# Nanobody variants against mycoredoxin

Target, mycoredoxin from Actinomycetota: MRLAGDMSAFTMYTTPWCGFCFRLKGQLKREKIDFDEVNIEAQPDAAELVAKINNGNQTVPTLVFSDGSSMTNPSVREVTAKLATL

Starting nanobody (VHH): QVQLVESGGGVVQPGRSLRLSCAASGFIFGVIFLGWYRQAPGKQRELVASIIIIDGTTNYADSVKGRFTISRDNSKNTMYLQMNSLKPEDTAVYYCATIISSPGGTTIYWGQGTQVTVSS

Predicted starting complex, target first:
Amino acid sequence: MRLAGDMSAFTMYTTPWCGFCFRLKGQLKREKIDFDEVNIEAQPDAAELVAKINNGNQTVPTLVFSDGSSMTNPSVREVTAKLATL
Amino acid sequence: QVQLVESGGGVVQPGRSLRLSCAASGFIFGVIFLGWYRQAPGKQRELVASIIIIDGTTNYADSVKGRFTISRDNSKNTMYLQMNSLKPEDTAVYYCATIISSPGGTTIYWGQGTQVTVSS
């Protein structure tokens, strides 16, 4: 359980061989945006969640926000716009 | 949609060999990675061998170097894992995986797995 001051706005589901993931992570870090990261190759329950979001496909990066909504392979601009609504 | 089907698993004595096959079907475009993973009882799934598609680089887990060889036959959309000098420690379910990159993101496809059991 995360405390209120320690909550990330979203979790990013990734793999080690994902170029989109590396680029988005770099862009988010430059914007000083914190997030949790989960490697779906190592965690079958995370892979299942990602597949449910993506019509059966384990497609990354997939972001799951604190309000339960998700985005698949978004731009940093799309992520920041979403965060402004939370 | 991509489907992967493994075959070639079985029960063998230590020191023997097996060759695993992974046949891919469906629309196969944008593949960037081919890999064999394994999961032994009570352990996490681990990468055993891989091919990086852009330059053909192969990689192996230290525990299998010199004994296992990953290869592919693009004309058959099939990849292989030649497993020589098998040890009881190699007992696991073996999974093939392919990673495909497209504008919508990067997607992993897994086979359903094939059991390899090495025992006397």
């Amino acid at each position: 359980m995360r405390l209120a001051g320690d909550m990330s706005a979203f979790t990013m589901y990734t793999t080690p061989w994902c170029g989109f993931c590396f680029r988005l992570k770099g862009q988010l870090k430059r914007e000083k945006i914190d997030f949790d990261e989960v490697n779906i190759e190592a965690q079958p329950d995370a892979a299942e969640l990602v597949a449910k979001i993506n019509n059966g496909n384990q497609t990354v990066p997939t972001l799951v926000f604190s309000d339960g909504s998700s985005m698949t392979n978004p731009s940093v601009r799309e992520v920041t716009a979403k965060l402004a609504t939370l | 949609q991509v489907q992967l089907v493994e075959s070639g698993g079985g029960v063998v004595q230590p020191g023997r060999s097996l060759r695993l096959s992974c046949a891919a079907s469906g629309f196969i475009f944008g593949v960037i990675f081919l890999g064999w993973y394994r999961q032994a009882p009570g352990k996490q799934r681990e990468l055993v061998a891989s091919i990086i598609i852009i330059d053909g680089t192969t990689n192996y887990a230290d525990s299998v170097k010199g004994r296992f060889t990953i290869s592919r036959d693009n004309s058959k959309n099939t990849m292989y894992l030649q497993m020589n000098s098998l040890k009881p420690e190699d007992t696991a379910v073996y999974y093939c995986a392919t990673i495909i990159s497209s504008p919508g993101g990067t997607t992993i496809y897994w086979g359903q797995g094939t059991q390899v059991t090495v025992s006397s």

The site on the target comprises loop residues Thr15, Trp17, Cys18, Asn57 through Val60 and Asn73, helical residues Phe20, Ile40 through Ala42 and Pro44, the connecting Gln43, and Thr72 on a strand. Numbering is sequential along each chain and follows no antibody scheme.

At the start, binder Phe33, Ile52 and Ile99 gather around target Trp17, while the CDR3 backbone at Thr106 and Ile108 hydrogen-bonds to the backbone of target Val60 and Gln58. None of these binders has been made or tested, so all structures and binding effects are predictions. Each design modifies the current lead, initially the starting sequence.

## 1. Position 102

Today's change is Ser102 to Lys, and the predicted call is reduced binding. This CDR3 serine only grazes target Phe20, yet with lysine the binder has no reliable placement. So slight a contact does not explain the loss. Serine stays.

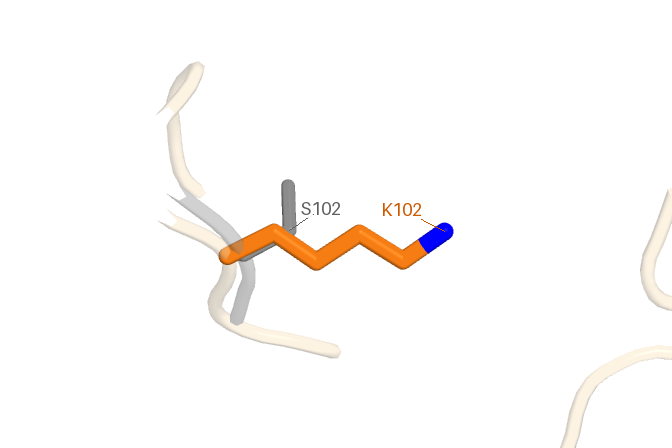
Ser102 to Lys, old side chain gray and new orange; target residues, blue in close-ups, are too distant to be drawn here. In every panel, a dashed line is a polar contact in that particular model; the text goes by what most predictions agree on, which may be fewer bonds.

## 2. Positions 52 and 108

For predicted binding, Ile52 to Thr with Ile108 to Val is about neutral. In CDR2, position 52 loses its contact with target Trp17. In CDR3, the shorter valine gives up packing against target Thr15, Ile40 and Glu41 but keeps the backbone hydrogen bond to Gln58. The lost packing appears to matter little here. The current lead is unchanged.

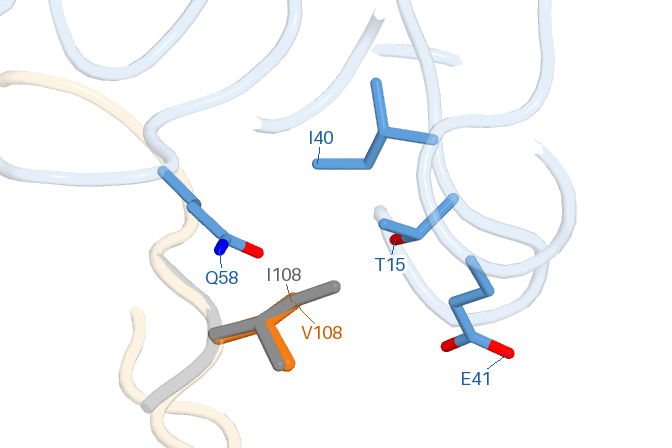
Ile108 to Val, with target Thr15, Ile40, Glu41 and Gln58.

## 3. Positions 33 and 107

With Phe33 to Ile and Thr107 to Leu, the modelled hold on the target loosens greatly. In the current lead, Phe33 in CDR1 rests against target Trp17, and Thr107 in CDR3 contacts target Gln58 and hydrogen-bonds to Thr59. The variant yields no trustworthy complex. Leucine lacks threonine's hydroxyl, which may contribute, but either change could be responsible. Neither is kept.

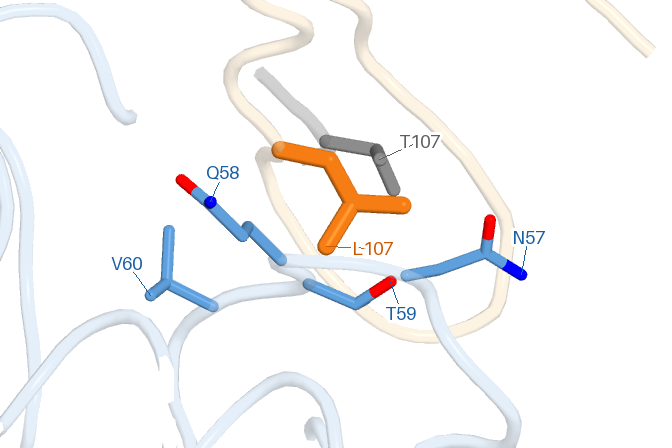
Thr107 to Leu, laid onto the earlier design's pose, with target Asn57 through Val60.

## 4. Position 106

Once Thr106 to His is in the sequence, affinity is expected to be lower. This CDR3 threonine sits against target Cys18 while its backbone pairs with Val60. With histidine, the binding geometry becomes uncertain, perhaps because a rigid ring fits poorly where the two backbones run so close. The change is dropped.

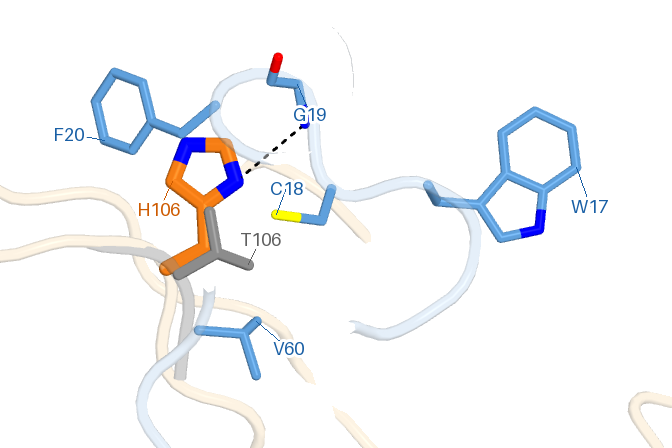
Thr106 to His, with target Trp17 through Phe20 and Val60.

## 5. Positions 99 and 107

Next comes Ile99 to Leu with Thr107 to Gln, predicted to reduce binding sharply. Before the changes, these CDR3 residues pack against target Trp17 and Gln58 respectively, and Thr107 hydrogen-bonds to target Thr59. Afterwards, no contacts can be assigned with confidence. Like design 3, this one replaces Thr107, which casts suspicion on that position without isolating it. The current lead stands.

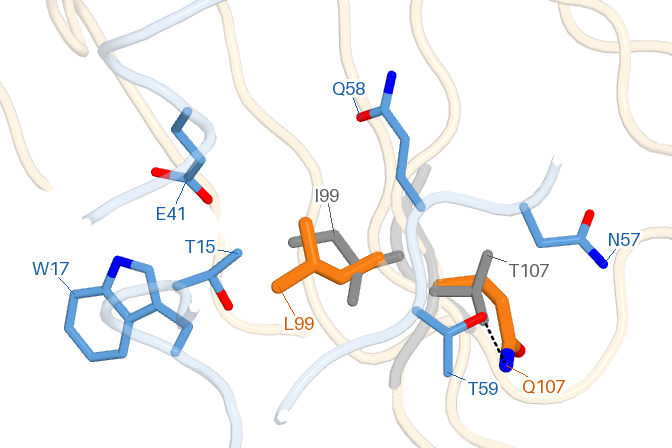
Thr107 to Gln and Ile99 to Leu, with target Thr15, Trp17, Glu41 and Asn57 through Thr59.

## 6. Positions 52 and 99

For computed binding, Ile52 to Leu with Ile99 to Met is strongly beneficial. Leu52 only brushes target Trp17, where isoleucine packs against it, but Met99 keeps its Trp17 contact and also reaches target Thr15. In the binder framework, Leu47 now meets Trp17 and Arg45 hydrogen-bonds to the backbone of target Glu41. Binder Thr107 loses its packing against target Gln58.

Methionine's long, flexible side chain plausibly fits beside the tryptophan better than a branched one, although this design does not separate the two changes. It becomes the current lead.

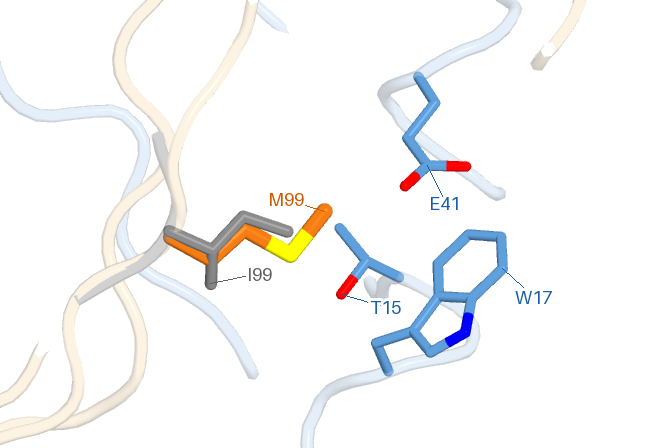
Ile99 to Met, with target Thr15, Trp17 and Glu41.

## 7. Positions 33 and 106

With Phe33 to Tyr and Thr106 to Asn, the predicted hold loosens. Tyr33 still lies against target Trp17. Asn106 keeps the contacts with target Cys18 and Val60, adding Phe20 and a hydrogen bond to the Gly19 backbone. However, binder Leu47 leaves Trp17, and binder Ile108 shifts from target Thr15 and Ile40 to Glu41 and Gln58. These rearrangements may outweigh the local gains. Both changes are dropped.

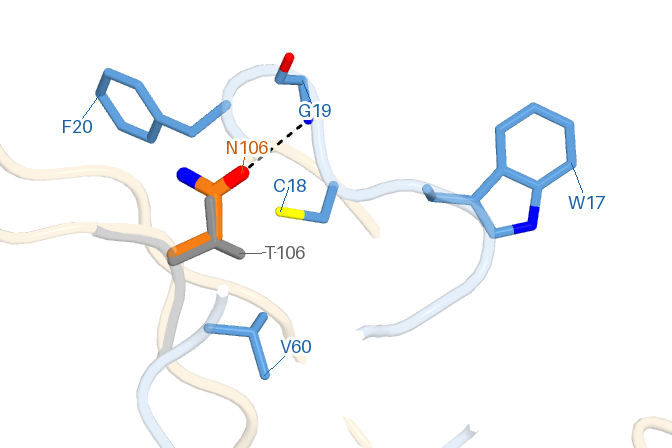
Thr106 to Asn, with target Trp17 through Phe20 and Val60.

## 8. Positions 101 and 102

Once Ser101 to Met and Ser102 to Met are in CDR3, computed affinity is lower. Both serines skim target Phe20; Met101 packs against it, while Met102 remains marginal. Binder Thr107 regains target Gln58, but binder Arg45 loses its bond to target Glu41, and binder Thr106 comes off target Cys18. The added hydrophobic contact seems not to repay those losses, and the serines stay.

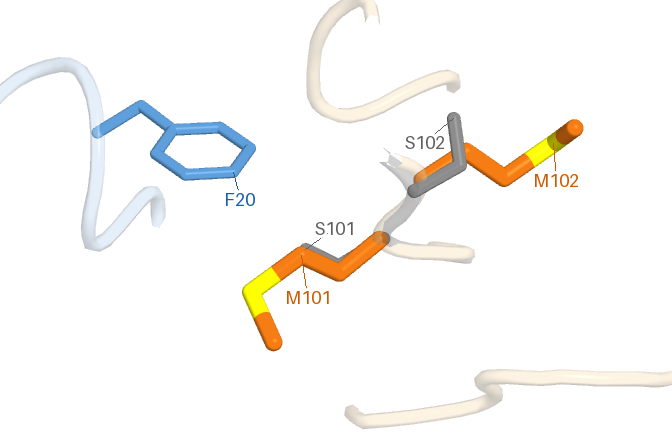
Ser101 to Met and Ser102 to Met, with target Phe20.

## 9. Positions 33 and 52

This design pairs Phe33 to Thr with Leu52 to His. The predicted call is weaker binding. Thr33 retains contact with target Trp17, and His52 engages it more than leucine does, but binder Leu47 loses it. Binder Arg45 gains target Ala42 and Pro44, and binder Thr107 gains target Gln58. Since added contacts do not help, a reasonable inference is that the indole ring prefers less polar neighbours. The current lead is retained.

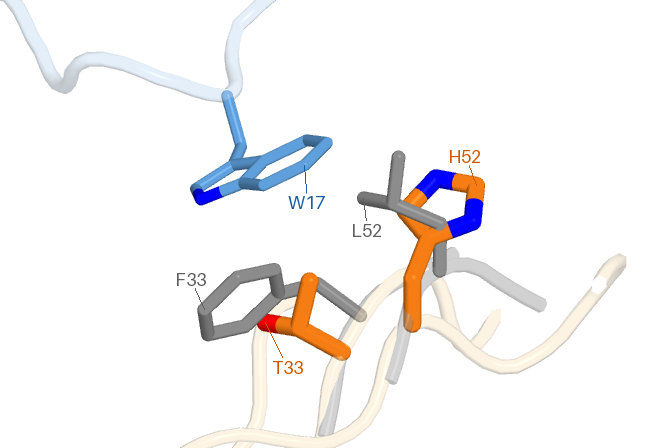
Phe33 to Thr and Leu52 to His, with target Trp17.

## 10. Positions 104 and 108

For modelled binding, Gly104 to Ala with Ile108 to Val is roughly neutral. In CDR3, alanine skirts target Thr59, Thr72 and Asn73 just as glycine does. Val108 loses target Thr15 and Ile40 but preserves the backbone bond with Gln58. As in design 2, isoleucine's extra carbon looks dispensable. Neither change is carried forward.

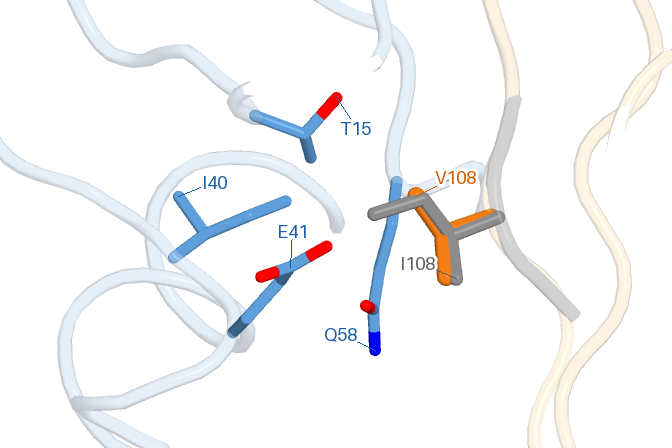
Ile108 to Val, with target Thr15, Ile40, Glu41 and Gln58.

## 11. Positions 106 and 107

With Thr106 to Leu and Thr107 to Ile, the hold is predicted to loosen severely. The threonines supply packing against target Cys18 and hydrogen bonds to Val60 and Thr59; the variant cannot be placed reliably. Isoleucine shares threonine's branching but is larger and has no hydroxyl, and leucine may crowd position 106. Their shares of the loss are unknown, and both are discarded.

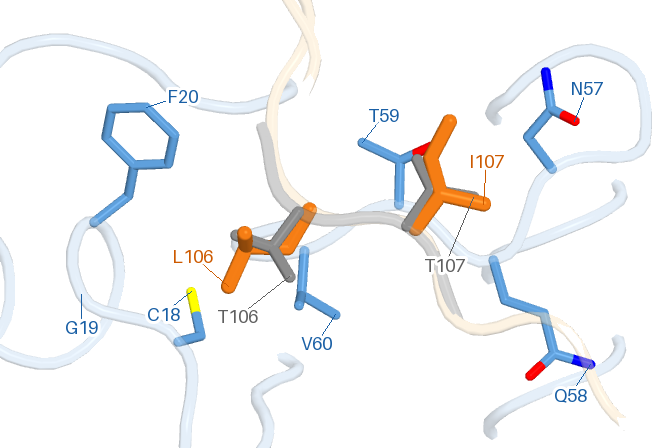
Thr106 to Leu and Thr107 to Ile, laid onto the earlier design's pose, with target Cys18 through Phe20 and Asn57 through Val60.

## 12. Positions 99 and 103

Once Met99 to Leu and Pro103 to Tyr are in CDR3, expected affinity is lower. Tyr103 preserves the backbone hydrogen bond to target Asn73, while Leu99 keeps target Trp17 but loses Thr15. Binder Arg45 and Leu47 give up the contacts gained in design 6, and binder Ile108 trades target Thr15 for Glu41 and Gln58. This fits a role for methionine's reach, though removing proline's rigidity could also cost something. The current lead holds.

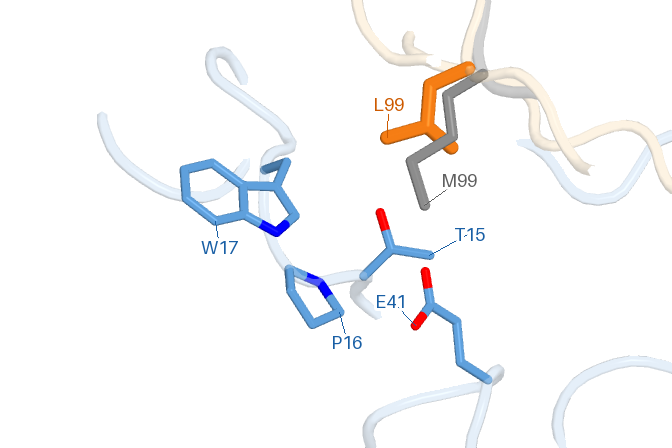
Met99 to Leu, with target Thr15, Pro16, Trp17 and Glu41.

## 13. Position 106

The change here is Thr106 to Val, predicted to enhance binding. Valine keeps the packing against target Cys18 and the backbone bond with Val60, and adds contact with Phe20. Swapping a hydroxyl for a methyl preserves the compact shape and probably offers the aromatic ring a better surface. This design becomes the current lead.

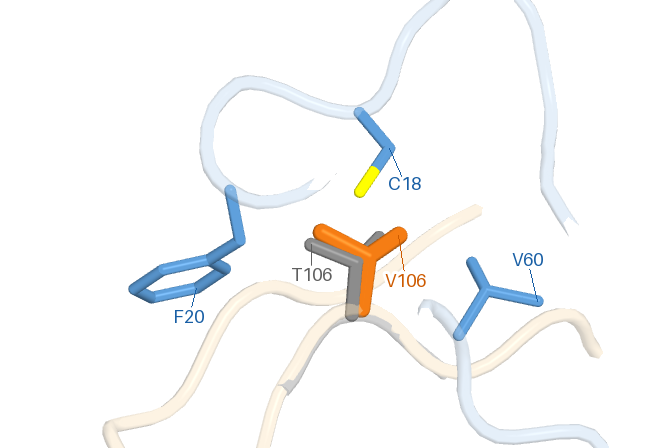
Thr106 to Val, with target Cys18, Phe20 and Val60.

## 14. Positions 101 and 105

For predicted binding, Ser101 to Asp with Gly105 to Tyr is highly detrimental. Position 101 stays at the fringe of target Phe20. Gly105 in CDR3 lightly touches target Phe20, Thr59, Val60 and Asn73, whereas tyrosine presses on Thr59. The bond to Asn73 moves from binder Pro103 to Gly104, and binder Val106 loses Phe20, although binder Gln44 gains target Ala42. Bulk at 105 may distort the loop, but the new charge could also contribute. Neither change is kept.

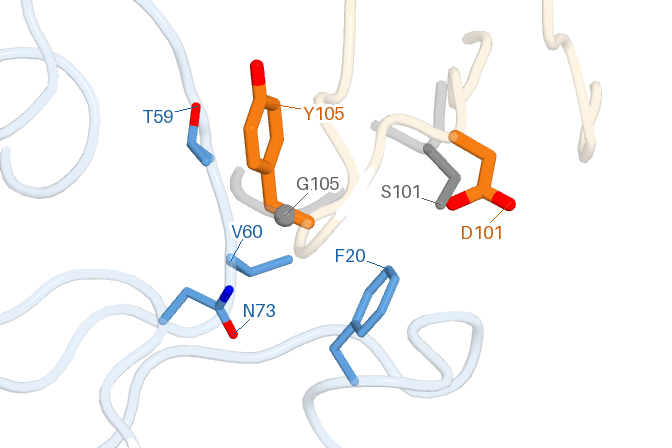
Gly105 to Tyr and Ser101 to Asp, with target Phe20, Thr59, Val60 and Asn73.

## 15. Positions 102 and 105

With Ser102 to Lys and Gly105 to Lys, the computed hold loosens drastically. Both original residues make only glancing contacts, including with target Phe20, and the variant has no dependable bound arrangement. Lys102 is already unfavourable alone in design 1, so the loss cannot be pinned on position 105, though the loop may need glycine's small size or flexibility. The current lead stays.

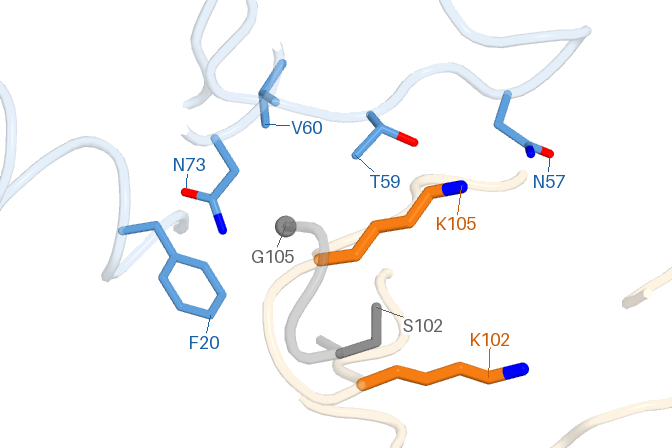
Gly105 to Lys and Ser102 to Lys, laid onto the earlier design's pose, with target Phe20, Asn57, Thr59, Val60 and Asn73.

## 16. Position 107

Once Thr107 to Arg is in the sequence, predicted affinity is far lower. Threonine hydrogen-bonds to target Thr59; with arginine, no convincing complex emerges. This single change isolates the position. Together with the leucine, glutamine and isoleucine designs, it suggests a need for a small, hydroxyl-bearing side chain. Thr107 stays.

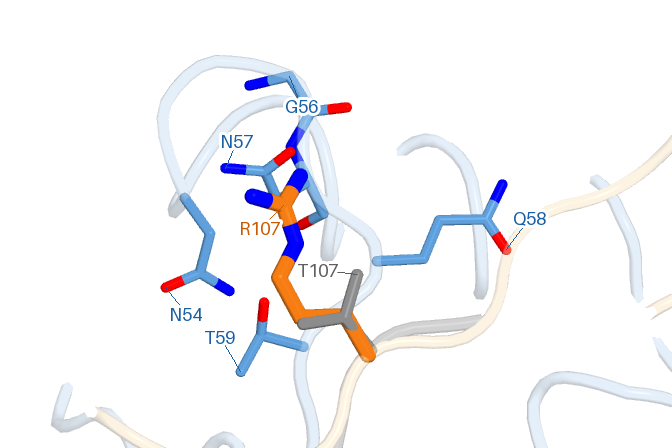
Thr107 to Arg, laid onto the earlier design's pose, with target Asn54 and Gly56 through Thr59.

## 17. Position 106

For Val106 to Asp, the predicted call is little effect on binding. Aspartate keeps valine's contacts with target Cys18, Phe20 and Val60 and adds hydrogen bonds to the backbone of Gly19 and Phe20. Binder Met99 gains Cys18, while binder Ile108 trades target Thr15 and Ile40 for Gln58. The new bonds may roughly offset the cost of burying a charge. Valine remains in the current lead.

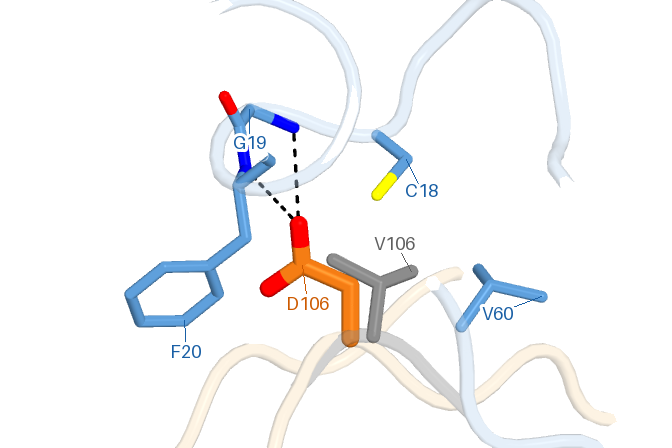
Val106 to Asp, with target Cys18, Gly19, Phe20 and Val60.

## 18. Position 33

For modelled binding, Phe33 to Leu is essentially neutral. Leucine lies against target Trp17 as phenylalanine does, and binder Gln44 picks up target Ala42. A sizeable nonpolar side chain apparently serves here without an aromatic ring. With no clear gain, Phe33 stays.

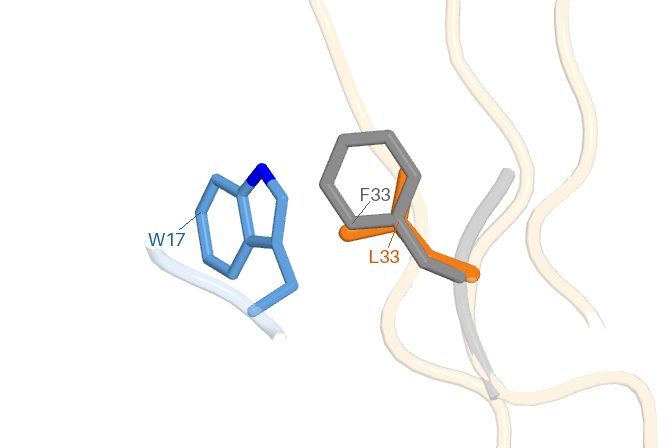
Phe33 to Leu, with target Trp17.

## The final design

Design 13 is the best overall, carrying Ile52 to Leu, Ile99 to Met and Thr106 to Val. It is predicted to bind far better than the start, with a confidently modelled interface.

Final sequence: QVQLVESGGGVVQPGRSLRLSCAASGFIFGVIFLGWYRQAPGKQRELVASILIIDGTTNYADSVKGRFTISRDNSKNTMYLQMNSLKPEDTAVYYCATMISSPGGVTIYWGQGTQVTVSS

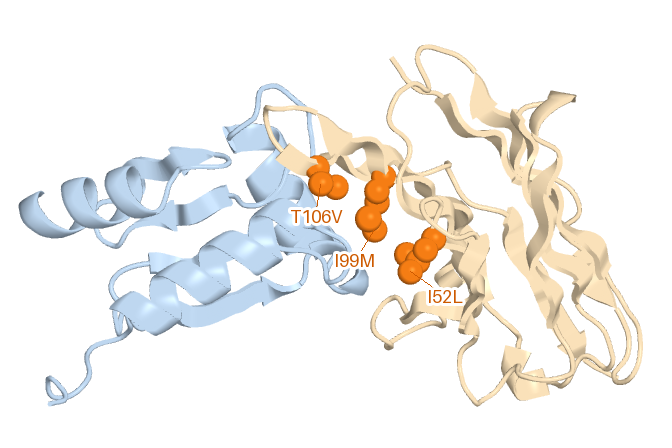
The final complex, target pale blue and binder pale orange, with side chains that differ from the start as orange spheres.

## What this target wants

The predictions favor a nonpolar cradle for target Trp17, formed by binder Phe33, Leu47, Leu52 and Met99. Leucine serves about equally at 33. Methionine at 99 also reaches target Thr15, though its benefit is seen only together with Leu52.

They also favor CDR3 backbone bonds from positions 103, 106 and 108 to target Asn73, Val60 and Gln58. Position 106 does best with a compact residue touching target Cys18 and Phe20, either valine or aspartate; asparagine makes similar contacts but fares worse when paired with Tyr33. Position 107 favors threonine, bonded to target Thr59, and 108 accepts isoleucine or valine. Framework Tyr37, Arg45 and Trp110 complete the modelled interface around target Glu41, but are never varied.

The predictions argue against larger residues at 107 and against histidine at 106 or lysine at 102. On the weaker evidence of paired changes, they also discourage bulky replacements for Gly105, methionines at 101 and 102, and polar residues at both 33 and 52.